The target is a Fis family transcriptional regulator from Caballeronia, or possibly one domain of it. The site on it is largely helical and mixes nonpolar side chains with charged ones.

Target sequence: MPVSKNRKKRASSSCATHRHKKQLYLPMSRTDVDEISLQFRLDFECIRQGRGDRRAALNMTSIALLVEFLTEAGYGGLSIELLRSVQERLSELLDHGVTTNEWKCSGTLVDELNEVVNEYDRQLRETRLQAIVAATQRLEKLIASTPDKLTSLRRICARL

The starting design is an 85-residue minibinder: MSKKDKKKIIKFARKNKISLGKGFAVVLNYLIQLRLEGIDVDIDEFLEILDKSPDDYKEFYKALSKAKSNEEIRKLFEEYKKKVK

The predicted pose of the binder on its target:
């Protein structure tokens, strides 16, 4: 049974759709970004404290790829060298974790992820929503086109 | 992602009183997480699960985060999918 109590009286889907289309040309609101950022920063804090798990590692991997895609699109300042180093270390972490169920990050990877997380936060606040969606869609398409077995970050990046 | 999928995400955001940005981020991030776990996800089925449990997309994701194996993740997804039928 759909939850109808959340429906506003006299709400028009045409009016709401028009307002949402205008949002694509602006960055996300501070409130939205704060909420999204809290989620991935909590995941990163778990990693920093040595309590990271598979989900946190996958989330950080997605973020590292999104940061690269946004940087390639002109919305970032991290060096290619740093982004490649992070991706390589994350690929090694994912391969190790799948095999051993060990998800602890090295101190070097933690330091690099801190820079990536801060960059993603900045990108979300400063970049038009349309570009954020495009980068996210690019990642979704790459993952969807990969065989349905476990996929390392390195294999995904090589297809770029 | 198709134009139909984008319209479904827009409707999801409106129904749940969240911004379009949050709607896209929530749906795409969860979809990406599931696919990285190796789960073949139909976006229509995923959105229907979220729609039928509007306060519970965090509960579904929380349940997924507790799963210890791909088999548990697949079982959990199938259980939630059946709840929307």
């Amino acid at each position: 049974m759909p939850v109808s109590k959340n429906r506003k009286k006299r709400a028009s889907s045409s009016c709401a759709t028009h307002r949402h289309k205008k949002q694509l040309y602006l960055p996300m609101s501070r409130t939205d970004v704060d909420e999204i950022s809290l989620q991935f920063r909590l995941d990163f804090e778990c990693i920093r404290q040595g309590r990271g798990d598979r989900r946190a590692a996958l989330n950080m991997t997605s973020i590292a790829l999104l940061v690269e895609f946004l940087t390639e699109a002109g919305y970032g300042g991290l060096s290619i060298e740093l982004l490649r180093s992070v991706q390589e270390r994350l690929s090694e972490l994912l391969d190790h974790g799948v095999t051993t169920n060990e998800w602890k990050c090295s101190g070097t990877l933690v330091d690099e992820l801190n820079e990536v997380v801060n960059e993603y936060d900045r990108q979300l606040r400063e970049t038009r929503l349309q570009a954020i969606v495009a980068a996210t869609q690019r990642l979704e398409k790459l993952i969807a086109s990969t065989p349905d077995k476990l996929t390392s970050l390195r294999r995904i990046c090589a297809r770029l | 992602m198709s134009k139909k999928d984008k319209k479904k995400i827009i409707k999801f955001a409106r129904k749940n009183k969240i911004s379009l940005g949050k709607g896209f981020a929530v749906v795409l991030n969860y979809l990406i997480q599931l696919r990285l776990e190796g789960i073949d996800v139909d976006i229509d089925e995923f959105l229907e699960i979220l729609d039928k449990s509007p306060d519970d997309y965090k509960e579904f994701y929380k349940a997924l985060s507790k799963a210890k194996s791909n088999e548990e993740i697949r079982k959990l997804f199938e259980e939630y999918k059946k709840k929307v039928k």

The binder's second helix supplies most of the starting interface, reaching from target His20 and Leu24 to Ile143 and Arg54, while its fourth helix meets target Arg55. Each mutant is compared with the reference, the best design so far. All structures and effects described here come from computation, not from experiment.

The first mutant, Ser19→Glu, is predicted to be deleterious. In the reference, this binder loop serine hydrogen-bonds to target Asp32. The mutant cannot be placed reliably on the target, so its contacts are unknown, but a longer, negative side chain would probably be repelled by the aspartate.

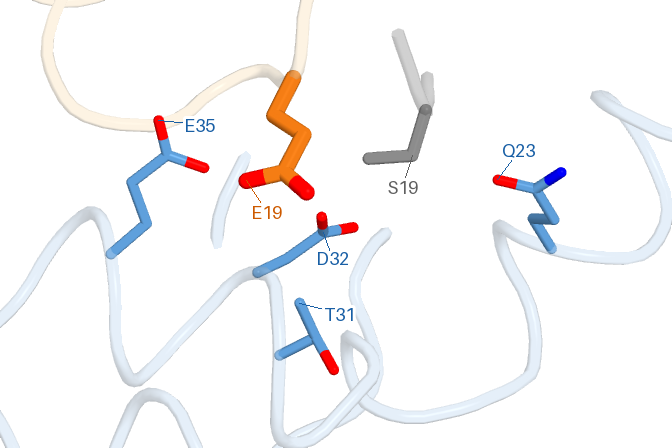
Ser19→Glu laid onto the reference pose, with the old side chain gray, the new one orange, and target Gln23, Thr31, Asp32 and Glu35 blue. Throughout, dashed lines are the polar contacts of just the one model drawn; the text follows the consensus of the predictions, so the two can differ.

With Gln33→Tyr, in the second helix, predicted binding is stronger. The glutamine only grazes target Arg55 and Asn59, whereas the tyrosine rests against Arg55 and Leu58. An aromatic ring offers a broad face to both arginine and leucine, which likely explains the gain. This mutant becomes the reference.

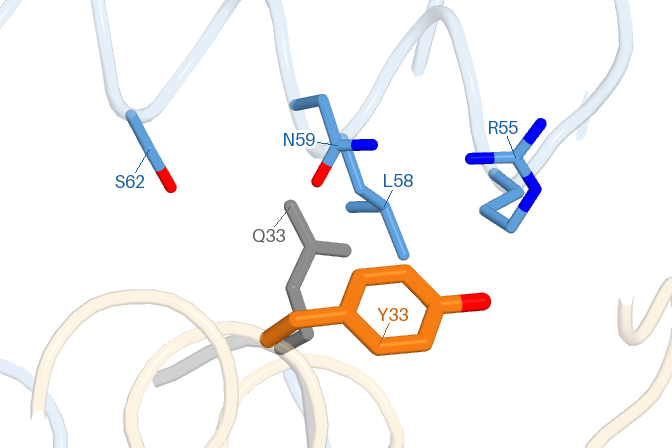
Gln33→Tyr beside target Arg55, Leu58, Asn59 and Ser62.

One helical turn along, Leu36→Phe is inferior by the score. The leucine contacts target Leu58 and Ile143, and the phenylalanine keeps both while adding Ser62. These contacts do not explain the loss, though the larger ring may fit awkwardly in this setting. The reference is unchanged.

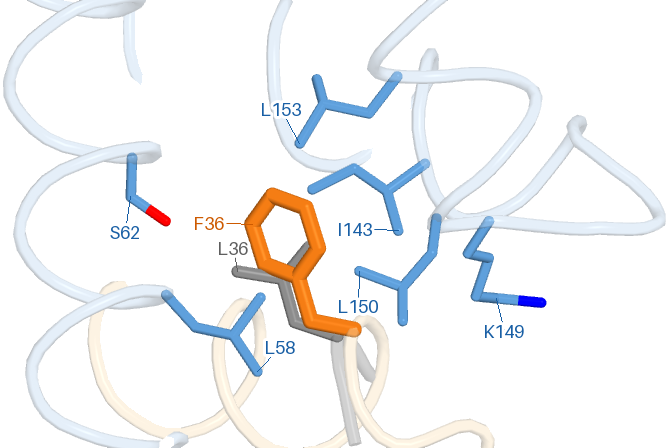
Leu36→Phe among target Leu58, Ser62, Ile143 and Leu153.

Combining Tyr30→Ser with Leu36→Phe gives higher predicted affinity. Binder position 30, also in the second helix, has no lasting target contact as either residue. Phe36 now meets target Thr151 and Ile156 as well as Leu58 and Ile143, while binder Glu37 loses its contact with Leu58.

This mutant differs from the previous one only at position 30, so the serine makes the difference when Phe36 is present, perhaps by letting the helix settle differently. Its effect alone is untested. Both edits are carried forward, a reminder that an edit which fails alone can be part of a successful pair.

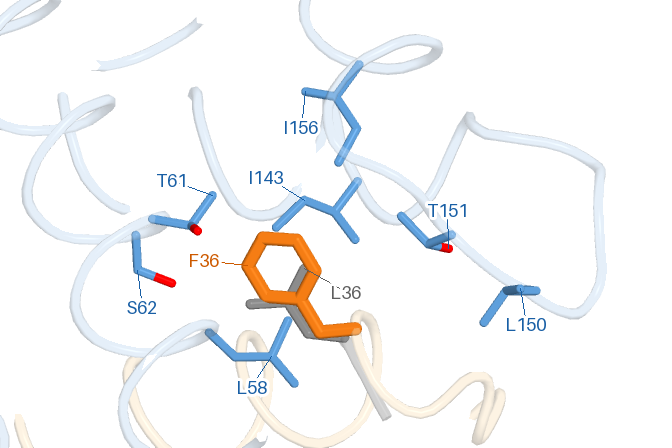
Leu36→Phe in the double mutant, with target Leu58, Ile143, Thr151 and Ile156.

Phe36→Lys is predicted to be strongly deleterious. The phenylalanine occupies a mostly nonpolar patch formed by target Leu58, Ile143, Thr151 and Ile156, and no dependable pose emerges for the lysine mutant. The likely cost is trading the ring's packing for a charge that is hard to bury.

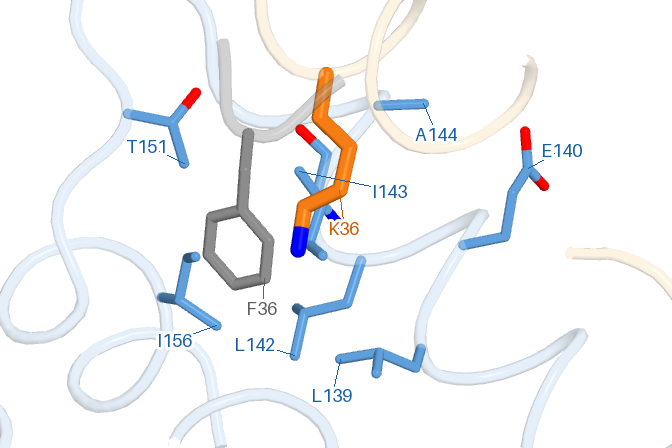
Phe36→Lys laid onto the reference pose, near target Ile143, Thr151 and Ile156.

Predicted binding is weaker with Ala67→Gly, in a binder loop. Both residues merely brush target Arg55, but elsewhere binder Arg35 loses its packing against target Ile143. Glycine makes a backbone more flexible, so the edit may act indirectly on how the binder sits.

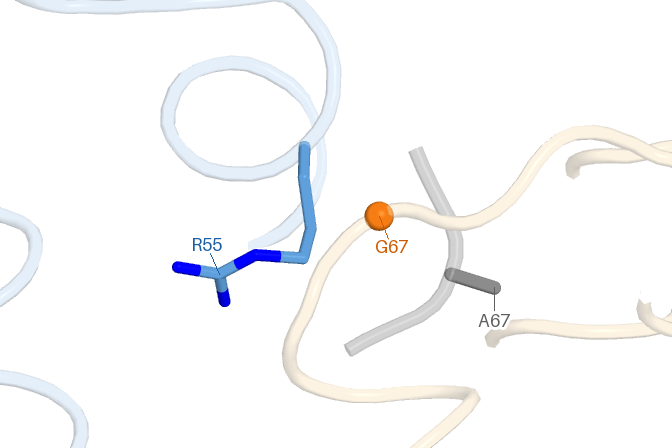
Ala67→Gly next to target Arg55.

The pair Leu28→Pro and Glu37→Asn, both in the second helix, has much lower predicted affinity. In the reference, Leu28 lies against target Thr136 and Glu37 forms a salt bridge with target Arg54. The mutant's placement is uncertain. Proline tends to break helices and asparagine lacks the bridging charge, so either edit or both could be responsible.

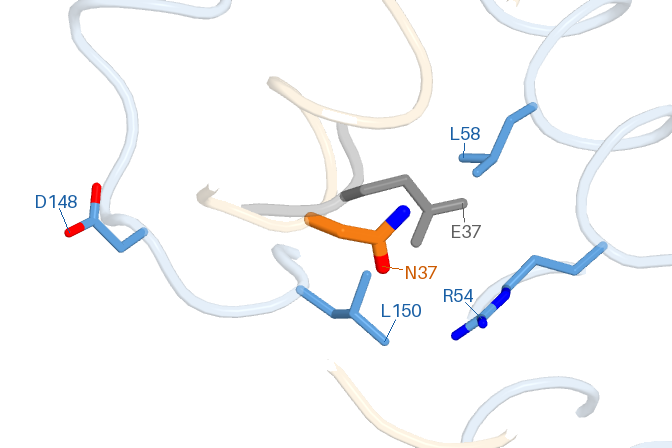
Glu37→Asn with target Arg54, Leu58, Asp148 and Leu150.

Leu28→Thr is inferior by the score. Threonine still touches target Thr136, and binder Met1 gains a contact with target Val133, so no lost contact accounts for the result. Threonine is smaller, more polar and less suited to a helix than leucine, any of which might matter.

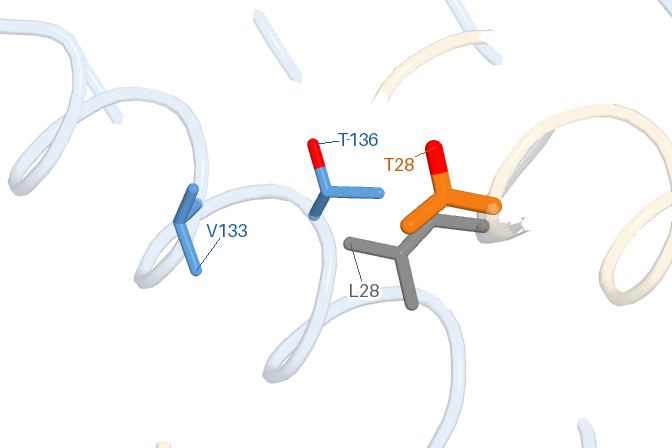
Leu28→Thr facing target Val133 and Thr136.

In the fourth helix, Leu64→Glu together with Ser65→Asp is predicted to be deleterious. Leu64 has no persistent target contact in the reference, and Glu64 hardly reaches target Arg55. Position 65 gives up a backbone hydrogen bond to Arg55 and brings a negative charge near target Asp53, while binder Arg35 again loses target Ile143. Repulsion is a plausible cause, though the two edits cannot be separated.

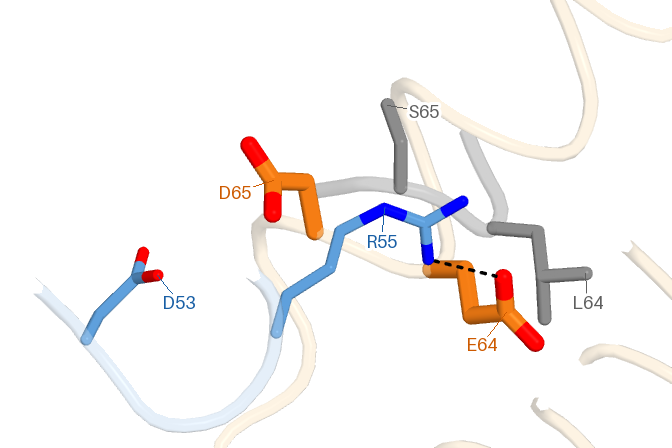
Leu64→Glu and Ser65→Asp near target Asp53 and Arg55, with the old binder laid onto the new pose.

Back in the second helix, Arg35→Tyr lowers predicted affinity. The arginine forms a salt bridge with target Glu140 and also lies along Ile143 and Ala144. Tyrosine packs against the same residues but cannot pair charges with the glutamate, which suggests that the charge contributes something bulk cannot replace.

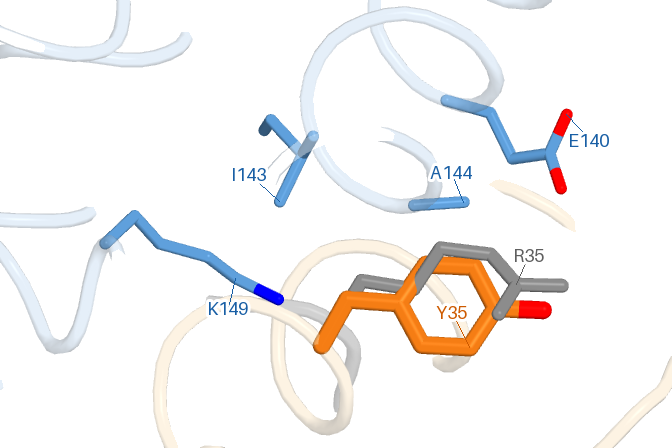
Arg35→Tyr beside target Glu140, Ile143 and Ala144.

Arg14→Asn, in the first helix, is predicted to be neutral. The arginine leans on target His20, and the asparagine hydrogen-bonds to it instead. The two interactions may be of similar value, or the position may contribute little. The reference keeps Arg14.

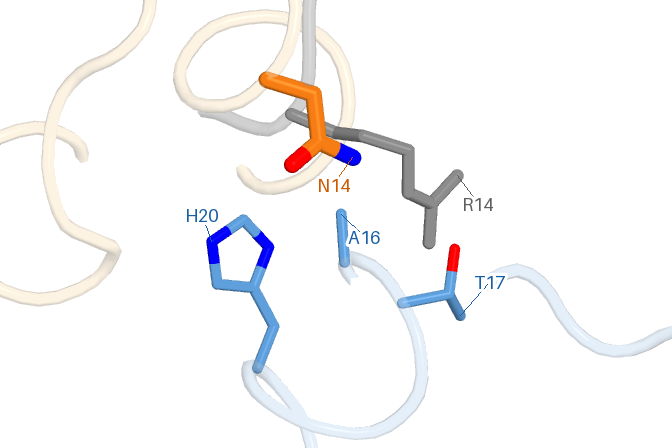
Arg14→Asn with target Ala16, Thr17 and His20.

With Ser65→Gln, predicted binding is much stronger. Position 65 makes a backbone hydrogen bond to target Arg55 both before and after the edit. The new contacts appear elsewhere, as binder Tyr33 and the backbones of Leu64 and Ala67 all gain hydrogen bonds to that arginine. Glutamine favors helices more than serine does and, unlike aspartate, brings no negative charge toward target Asp53, so it may steady this segment around Arg55. This mutant becomes the reference.

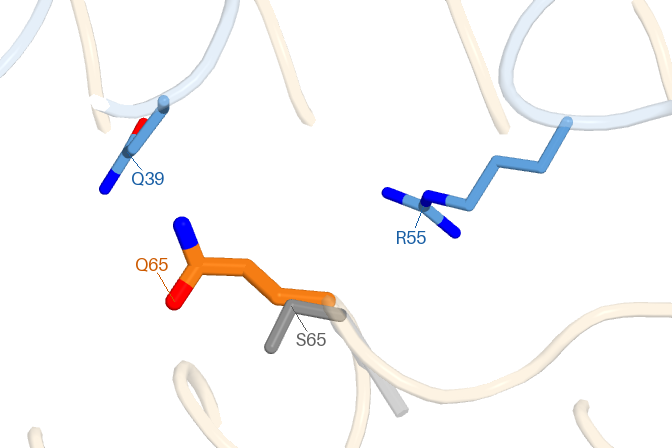
Ser65→Gln near target Gln39 and Arg55.

A mutant carrying Ser19→Phe and Leu28→Val is far inferior by the score. It yields no trustworthy pose, so only the old contacts can guide an explanation. Phenylalanine cannot reproduce the serine side chain's hydrogen bond to target Asp32, and valine is a shorter, poorer helix former than the leucine that meets target Thr136. How the loss divides between them is unknown.

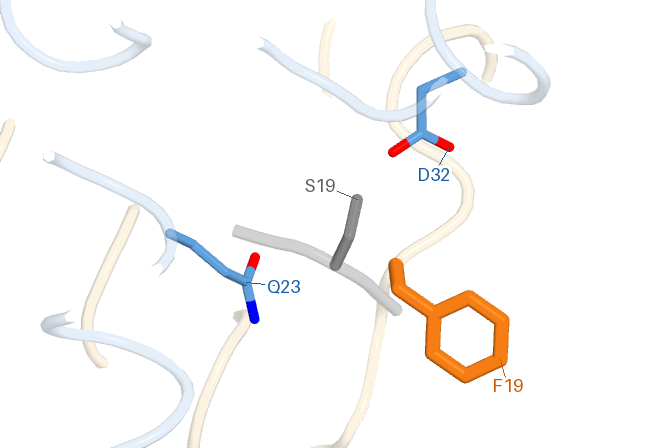
Ser19→Phe laid onto the reference pose, beside target Gln23 and Asp32.

Tyr33→Leu leaves predicted affinity about the same. Leucine still lies against target Arg55 but lacks the tyrosine's hydrogen bond to it and its contact with Leu58. The backbone bonds from binder Leu64 and Gln65 to Arg55 also disappear, while binder Glu37 gains a salt bridge to it. That bridge may compensate, suggesting there is more than one way to hold this arginine. Tyr33 is retained.

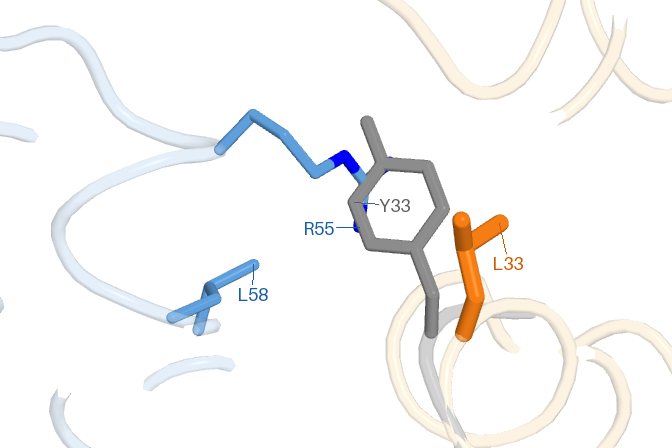
Tyr33→Leu against target Arg55 and Leu58.

The edit Leu28→Tyr is predicted to be neutral. Packing shifts from target Thr136 to Glu140, and binder Lys6 picks up a contact with target Leu24. Set beside the threonine result, this suggests that position 28 accepts a large side chain more readily than a small one branched next to the backbone. Leu28 stays.

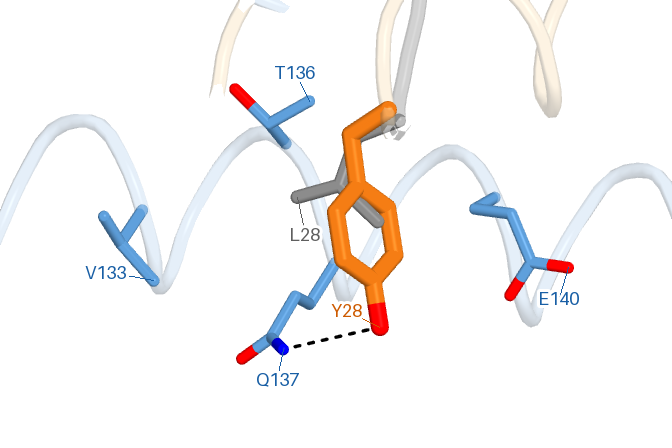
Leu28→Tyr among target Val133, Thr136, Gln137 and Glu140.

For Lys22→Gln, early in the second helix, predicted binding is weaker. The lysine forms a salt bridge with target Glu35. Glutamine instead hydrogen-bonds to Glu35 and to the backbone of target Asp32, against which it also packs. Meanwhile target His20 gains a hydrogen bond from binder Arg14 but loses its contact with binder Leu20. The new neutral bonds apparently do not make up for the lost charge pair and packing, and the edit is dropped.

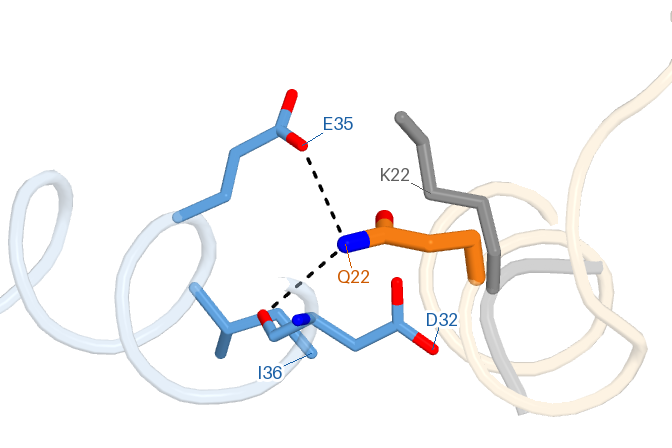
Lys22→Gln with target Asp32, Glu35 and Ile36.

The best design overall carries Tyr30→Ser, Gln33→Tyr, Leu36→Phe and Ser65→Gln. It is far superior to the start by the score, and its interface is predicted with confidence.

Final sequence: MSKKDKKKIIKFARKNKISLGKGFAVVLNSLIYLRFEGIDVDIDEFLEILDKSPDDYKEFYKALQKAKSNEEIRKLFEEYKKKVK

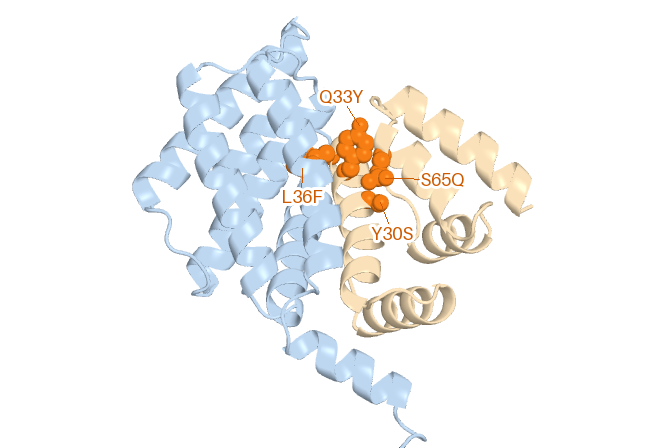
The final complex, with the target pale blue, the binder pale orange and the side chains that differ from the start as orange spheres.

Against this target, the predictions favor a binder whose second helix presents a nonpolar face. Binder Leu20 meets target His20, Gln23, Leu24 and Leu129, Phe24 meets Val133, and Ile32 meets Leu139 and Glu140. Position 28 does best with a large residue such as leucine or tyrosine. Position 36 calls for a hydrophobic one against target Leu58, Ile143 and Leu153, with phenylalanine favored only alongside Ser30.

Around that face, the predictions favor complementary charges, pairing binder Lys22 with target Glu35 and binder Arg35 with target Glu140. The final model also bridges binder Glu37 and Lys68 to target Arg54 and Asp53, though neither pair is tested alone. Target Arg55 is best served by tyrosine or leucine at binder position 33 and glutamine at 65, and target Asp32 by a small hydrogen-bonding serine at 19.

The predictions argue against placing acidic side chains near target Asp32 and probably Asp53, putting a charge in the patch around binder position 36, or removing the positive charges at 22 and 35. They also disfavor glycine at 67 and threonine at 28, with proline and valine there suspect on the evidence of paired edits alone.